# Reading a minibinder's interface, step by step

The starting design is an 84-residue minibinder against a conserved conjugative plasmid protein from Sulfolobaceae, possibly a single domain of it. Every verdict on binding comes from a predicted interface, and the structures too are computed, not measured.

Target sequence: MESSIVSLAGKILLILKEEDGITVTQLINRVNSGKDKHSATTVSKYIEYLEKEGLIRTLEERYGVAKKKKILLTEKGRIAAEYLTKINEIVLQ

Starting binder: SRARKLGRELRRIVKRYGLSPSLQREFDRMVRTVMMFVNEDEMSDDLVVKIFLGIGDEIFKAAGILTEKVRREVERALRKALRS

In silico complex, binder last:
């Protein structure tokens, strides 16, 4: 669901609520599936912000010689995403 | 900011009812979520009021004290806080 009032940081949380554990590349693609486009650098800055706030954590997984970062909601992050969903519901009424 | 003004005013109103610690924590978390993830620059005054009035509705409903009179008083106070 697309919402014009939710910040990019909020969109990231809502995406992860639906698809926890996706890679950074997958997250960038999901963010950019809507009408607003954001650079990988911008999305990465918000990932860092959310991690500093304790709302997400990253996990590196090895794929041969390459490593991929996966992004997971923390308990605090899942709770925040649930409240943000409620706020969206309020807006739509 | 409008969200900060409305959050403070709603907190002042909620305080008068002496809610349980668990309801107070839920209230604080909802307000914080707005502060962190909602772009008030993209919103009309009416929409910002609607969000905070909705938070009030959820909290007062959970506390068993939500009435139309309470809701109207809260809305009036929130809109007044925006004008100050």
């Amino acid at each position: 669901m697309e919402s014009s009032i939710v910040s990019l940081a909020g969109k990231i949380l809502l995406i992860l609520k639906e698809e926890d554990g996706i890679t950074v590349t997958q997250l960038i693609n999901r963010v950019n599936s809507g009408k607003d486009k954001h650079s990988a650098t911008t999305v990465s800055k918000y990932i860092e912000y959310l991690e500093k706030e304790g709302l997400i954590r990253t996990l590196e997984e090895r794929y041969g010689v390459a490593k991929k970062k996966k992004i997971l909601l923390t308990e605090k992050g899942r709770i925040a995403a649930e409240y943000l969903t409620k706020i969206n519901e309020i807006v739509l009424q | 900011s409008r969200a900060r003004k409305l959050g403070r005013e709603l907190r002042r109103i909620v305080k008068r009812y002496g809610l349980s610690p668990s309801l107070q924590r839920e209230f604080d978390r909802m307000v914080r979520t707005v502060m962190m993830f909602v772009n008030e620059d993209e919103m009309s005054d009416d929409l910002v009021v609607k969000i905070f009035l909705g938070i009030g509705d959820e909290i007062f409903k959970a506390a068993g004290i939500l009435t139309e009179k309470v809701r109207r008083e809260v809305e009036r106070a929130l809109r007044k806080a925006l004008r100050s």

The binder's second helix lies across the target's Tyr83, Leu84 and Ile87, with binder Phe37 reaching among Ala9, Gly10, Leu13, Leu50, Leu55 and Leu84. The following loop runs along the target's Ile5 and Ser7, and the third helix meets its Ile87, Ile90 and Val91. Substitutions are always in the binder, and each step builds on the best design so far.

## Val34Gln

Val34 rests against the target's Ile87. With glutamine here, would the binder be predicted to hold on more firmly?

No, less firmly. Gln34 only grazes Ile87, and binder Ile51 loses the target's Val91. A polar amide is probably a poor partner for this hydrocarbon surface.

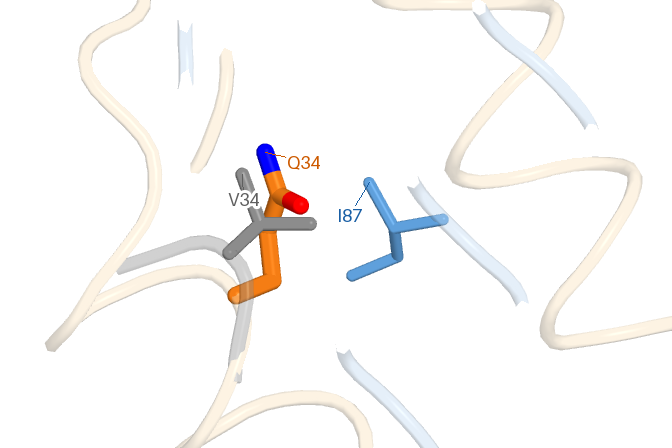
Val34Gln beside target Ile87, with the old side chain gray, the new one orange and target residues blue. The close-ups each come from a single predicted structure, whose polar contacts are dashed; the text counts only contacts that most of the models share.

## Arg12Lys and Pro21Lys

Neither Arg12, in the first helix, nor Pro21, in the second, has a steady target contact. Do these substitutions together raise predicted affinity?

Yes, it improves, and both are carried forward. Neither lysine engages the target, so contacts do not explain the gain, and neither can be credited alone.

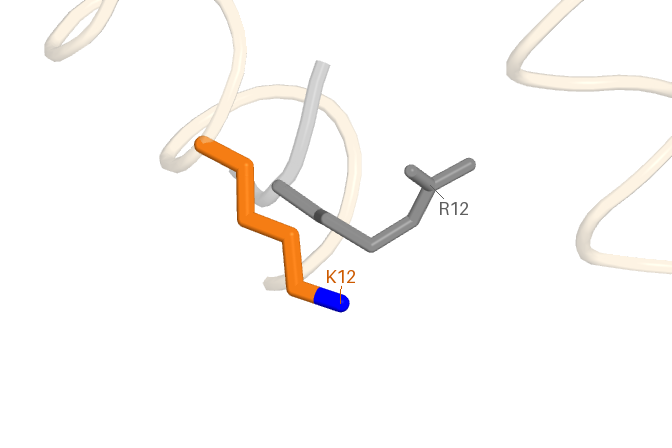
Arg12Lys, with no target residue near enough to draw.

## Glu26Lys

Glu26, in the second helix, leans on the target's Tyr83. Is a colleague right to expect poorer binding with lysine?

No, predicted binding is comparable, and glutamate stays. Lys26 still meets Tyr83, although binder Ile51 loses the target's Ile87. Charge seems to matter little for this contact.

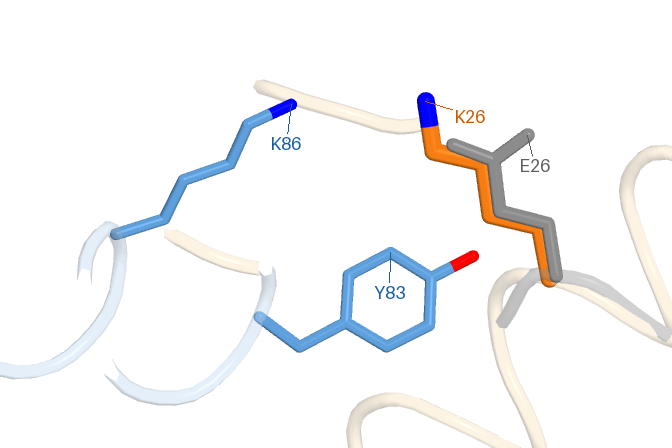
Glu26Lys with target Tyr83 and Lys86.

## Ile55Val

Ile55, in the third helix, brushes the target's Ile90. Suppose it becomes valine: is that an upgrade for predicted binding?

No, a downgrade. Val55 brushes Ile90 too, but binder Thr33 loses the target's Ile87. The smaller side chain may give the neighboring interface less support.

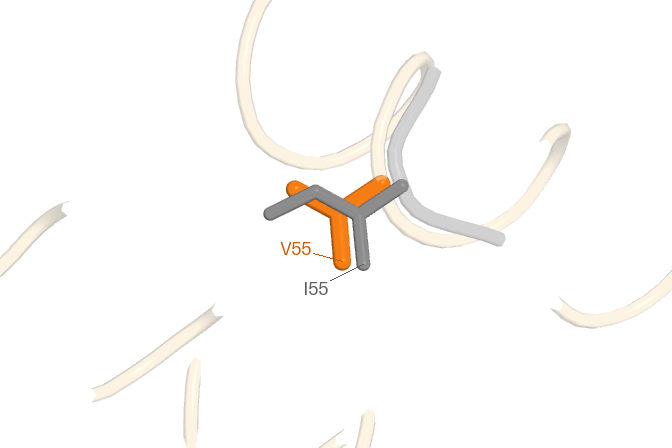
Ile55Val, with no target residue close enough to show.

## Glu58Ile

Glu58, in the third helix, forms a salt bridge with the target's Lys86. How does an isoleucine variant compare in predicted affinity?

It outperforms the best design so far and replaces it. The salt bridge goes, as does a hydrogen bond from binder Lys50 to the backbone of target Ile90, while Ile58 lightly contacts Lys86 and Ile90. Exposed salt bridges often contribute little, and a nonpolar group may better suit Ile90 and the lysine's hydrocarbon stem.

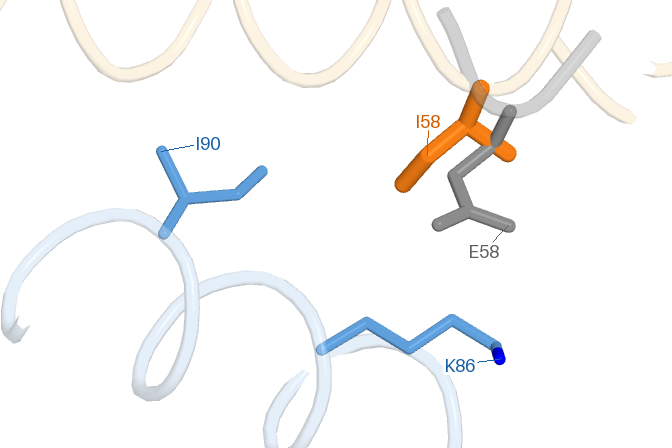
Glu58Ile with target Lys86 and Ile90.

## Arg29Glu and Ile55Met

Arg29, in the second helix, lies against the target's Tyr83, and Ile55 skims its Ile90. Does this pair of substitutions weaken or strengthen predicted binding?

Neither; it holds steady, and the pair is set aside. Glu29 keeps the Tyr83 contact, while Met55 skims both Ile87 and Ile90. Methionine may supply bulk that valine lacked, though the two substitutions could also offset each other.

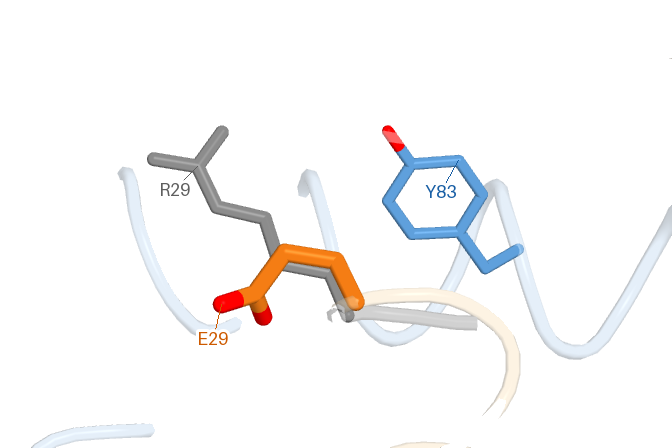
Arg29Glu beside target Tyr83.

## Glu26Lys with Ile58 in place

Glu26 still touches the target's Tyr83. On this newer background, would lysine give a firmer predicted hold?

No, about as firm as before, so it is not kept. Lys26 preserves the contact, again suggesting that either charge will do.

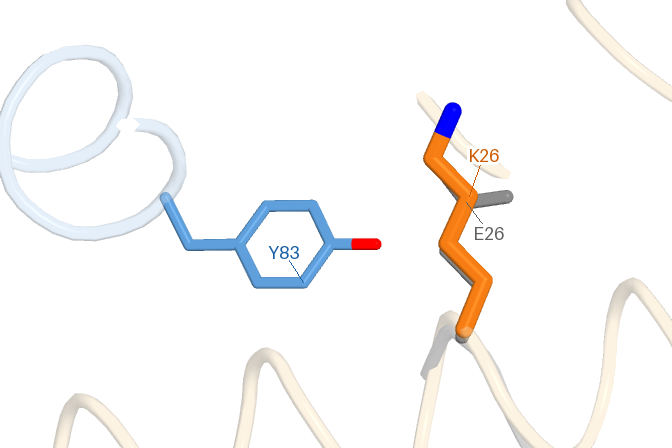
Glu26Lys next to target Tyr83.

## Ile51Phe

Ile51, in the third helix, sits against the target's Val91. Is phenylalanine a gain for predicted affinity?

No, it reduces it greatly. Phe51 meets Ile87 instead, and binder Leu47 and Ile58 gain contacts with the target's Ile5 and Ile87, respectively. Yet binder Glu26, Arg29 and Thr33 stop nestling against Tyr83, though Glu26 now hydrogen-bonds to it. The ring is probably too bulky and shifts the binder.

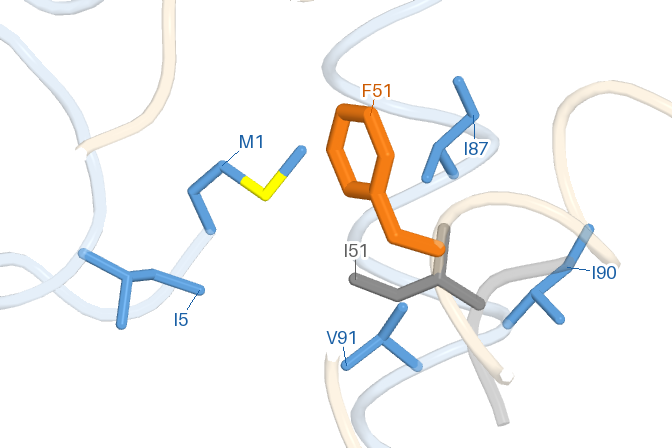
Ile51Phe among target Met1, Ile5, Ile87, Ile90 and Val91.

## Leu47Ser and Ile51Asp

Leu47 and Ile51 both contact the target's Val91 from the third helix. Is the colleague right to expect poorer binding from this double substitution?

Yes, predicted binding is far poorer. The binder cannot be placed reliably, so no new contacts can be read. Setting polar and charged groups against a hydrophobic patch is the likely cause, but their shares cannot be separated.

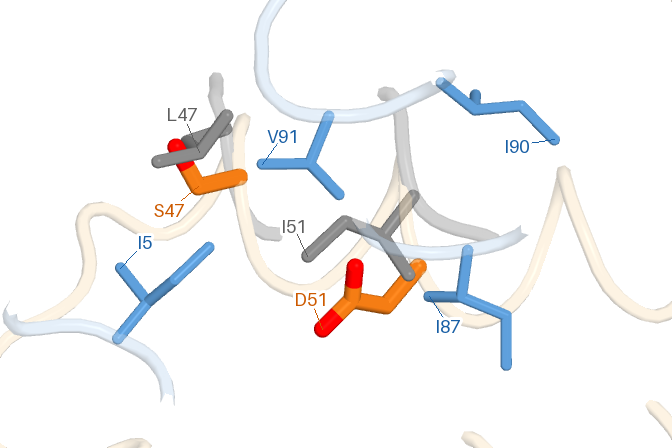
Leu47Ser and Ile51Asp with target Ile5, Ile87, Ile90 and Val91.

## Met36His

Met36, late in the second helix, lies against the target's Tyr49 and Glu53. Would swapping in histidine be an upgrade for predicted binding?

No, a downgrade. His36 loses Glu53 and only grazes Ser7 and Tyr49. A rigid ring probably cannot follow this surface as flexible methionine does.

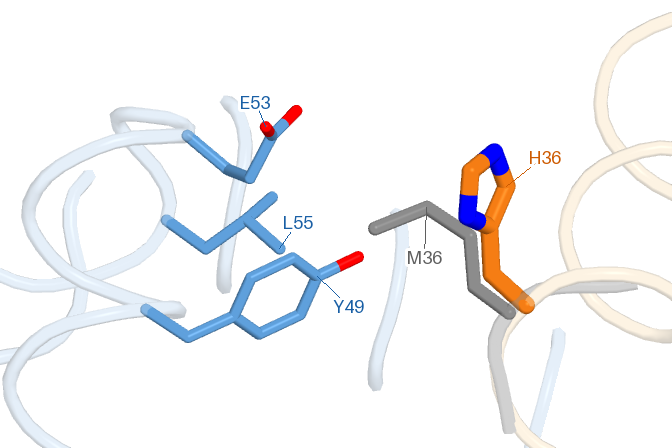
Met36His with target Tyr49, Glu53 and Leu55.

## Glu9Ala

Glu9, in the first helix, has no lasting contact with the target. How does alanine compare in predicted affinity?

It matches the best design so far closely and is not adopted. Ala9 makes no steady contact either, consistent with a position outside the interface.

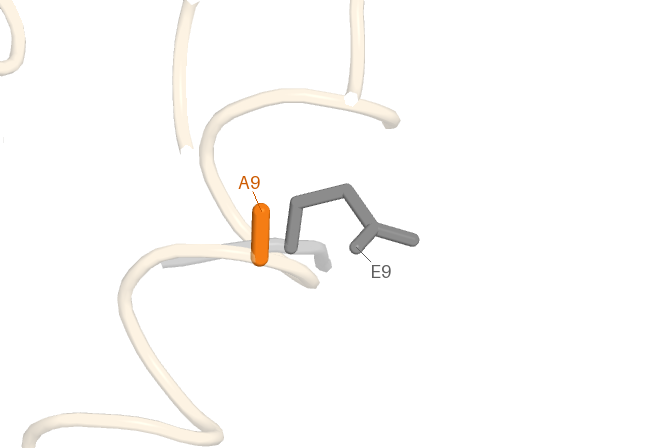
Glu9Ala, with no target residue within drawing distance.

## Met36Ile

Met36 spans the target's Tyr49 and Glu53. Does isoleucine, another hydrophobic residue, weaken or strengthen predicted binding?

It weakens it sharply. Like histidine, Ile36 makes only faint contact with Ser7 and Tyr49. Hydrophobicity alone seems insufficient, and the site probably needs methionine's unbranched reach.

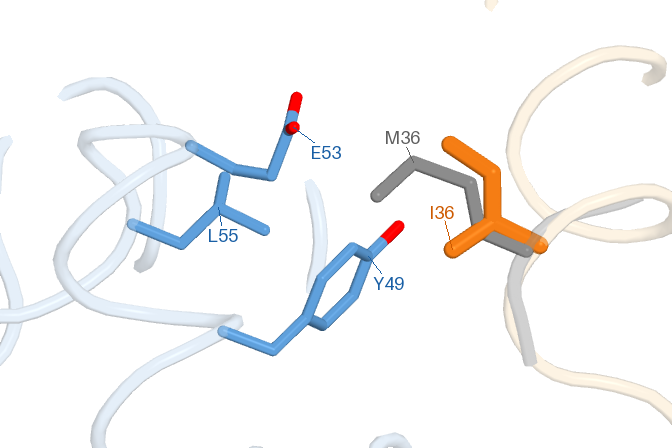
Met36Ile with target Tyr49, Glu53 and Leu55.

## Met43Phe

Met43, in the loop before the third helix, touches the target's Ile5. Would phenylalanine give a firmer predicted hold?

No, a much weaker one. Phe43 still touches Ile5, so the contacts leave the drop unexplained. A stiff ring may fit this loop poorly.

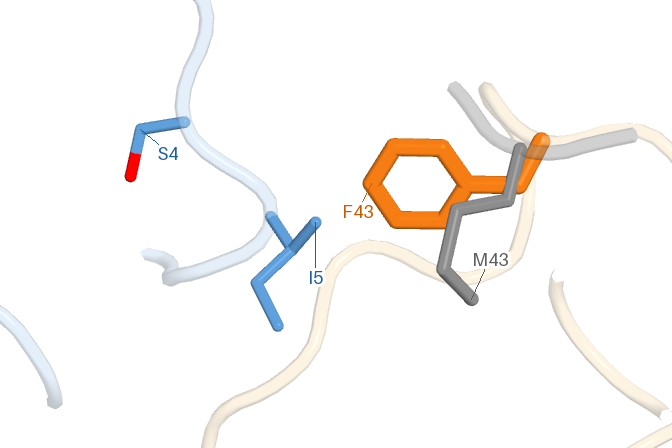
Met43Phe with target Ser4 and Ile5.

## Glu26Leu

Glu26 rests on the target's Tyr83. Does uncharged leucine raise predicted affinity?

No, it is essentially unchanged, and glutamate remains. Leu26 keeps that contact, and binder Met30 gains one with the target's Lys86. With acidic, basic and nonpolar residues performing alike, this position looks permissive.

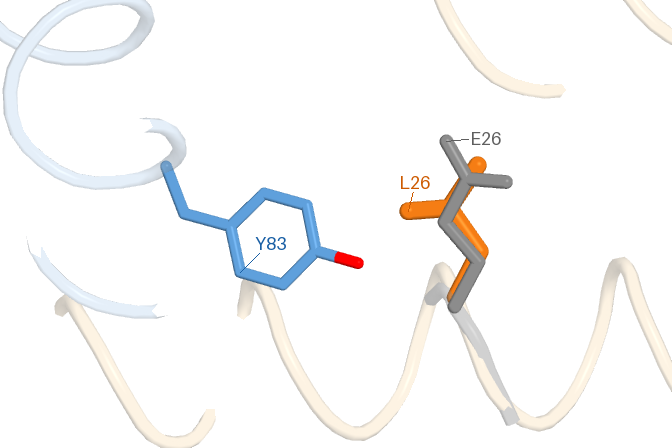
Glu26Leu beside target Tyr83.

## Val34Ile

Val34 contacts the target's Ile87. Is the colleague right to expect poorer binding with the slightly larger isoleucine?

No, predicted binding is comparable, and valine stays. Ile34 maintains the contact that faded with glutamine, suggesting that nonpolar character matters more than exact size.

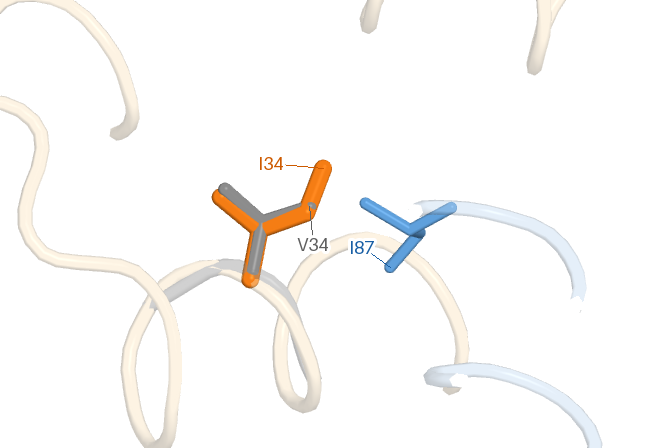
Val34Ile against target Ile87.

## Phe37Ile

Phe37 sits among the target's Ala9, Gly10, Leu13, Leu50, Leu55 and Leu84, while its backbone hydrogen-bonds to Ser7. Would isoleucine be an upgrade for predicted binding?

No, a severe downgrade. Ile37 keeps the hydrogen bonds but, within the pocket, reaches only Gly10 and Leu84. Binder Met36 and Asn39 gain contacts, while Glu26 and Arg29 lose the target's Tyr83 and Thr33 loses Leu84. The smaller side chain probably leaves the pocket underfilled.

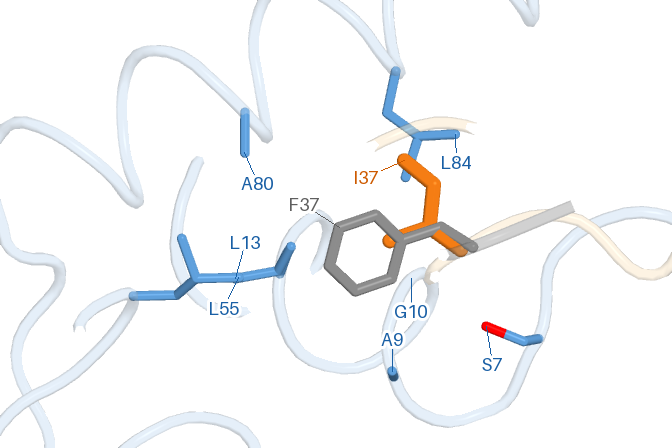
Phe37Ile amid target Ser7, Ala9, Gly10, Leu13, Leu55, Ala80 and Leu84.

## Arg29Gly

Arg29 lies against the target's Tyr83. How does glycine, with no side chain, compare in predicted affinity?

It outperforms the best design so far and is kept. Gly29 hardly reaches Tyr83, so added contact does not explain the gain. Removing a long side chain may let the helix settle better, which glutamate, tried only alongside Ile55Met, might not allow.

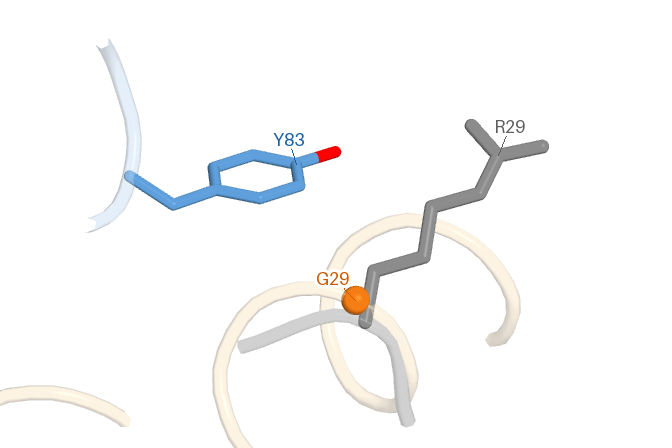
Arg29Gly beside target Tyr83.

## What this target wants from a binder

The best design overall carries Arg12Lys, Pro21Lys, Arg29Gly and Glu58Ile. It is predicted to bind far better than the starting design, with a confidently modelled interface.

Final binder: SRARKLGRELRKIVKRYGLSKSLQREFDGMVRTVMMFVNEDEMSDDLVVKIFLGIGDIIFKAAGILTEKVRREVERALRKALRS

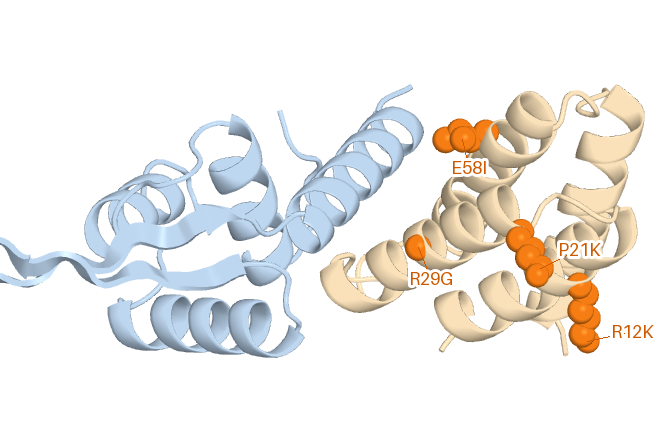
The final complex, with the target pale blue, the binder pale orange and side chains changed from the start as orange spheres.

The predictions favor a closely fitted hydrophobic interface. On the binder, that means a large aromatic at 37 to fill the pocket, flexible methionines at 36 and 43, valine or isoleucine at 34 against the target's Ile87, and aliphatic residues at 47 and 51 against its Val91. Backbone hydrogen bonds from binder Phe37 and Asn39 to target Ser7 and Ile5 persist in the final model, as do the contacts of binder Met30, Thr33, Val38 and Lys50, which are untested by substitution.

At the binder's edges, the predictions favor glycine at 29 and isoleucine over a salt-bridging glutamate at 58, while positions 9 and 26 tolerate the changes tried. The lysines at 12 and 21 are favored as a pair, for reasons the contacts do not reveal.

The predictions argue against polar groups facing the target's Ile87 and Val91, against phenylalanine at binder positions 43 and 51, against histidine or isoleucine at 36, and against shrinking 37 or 55.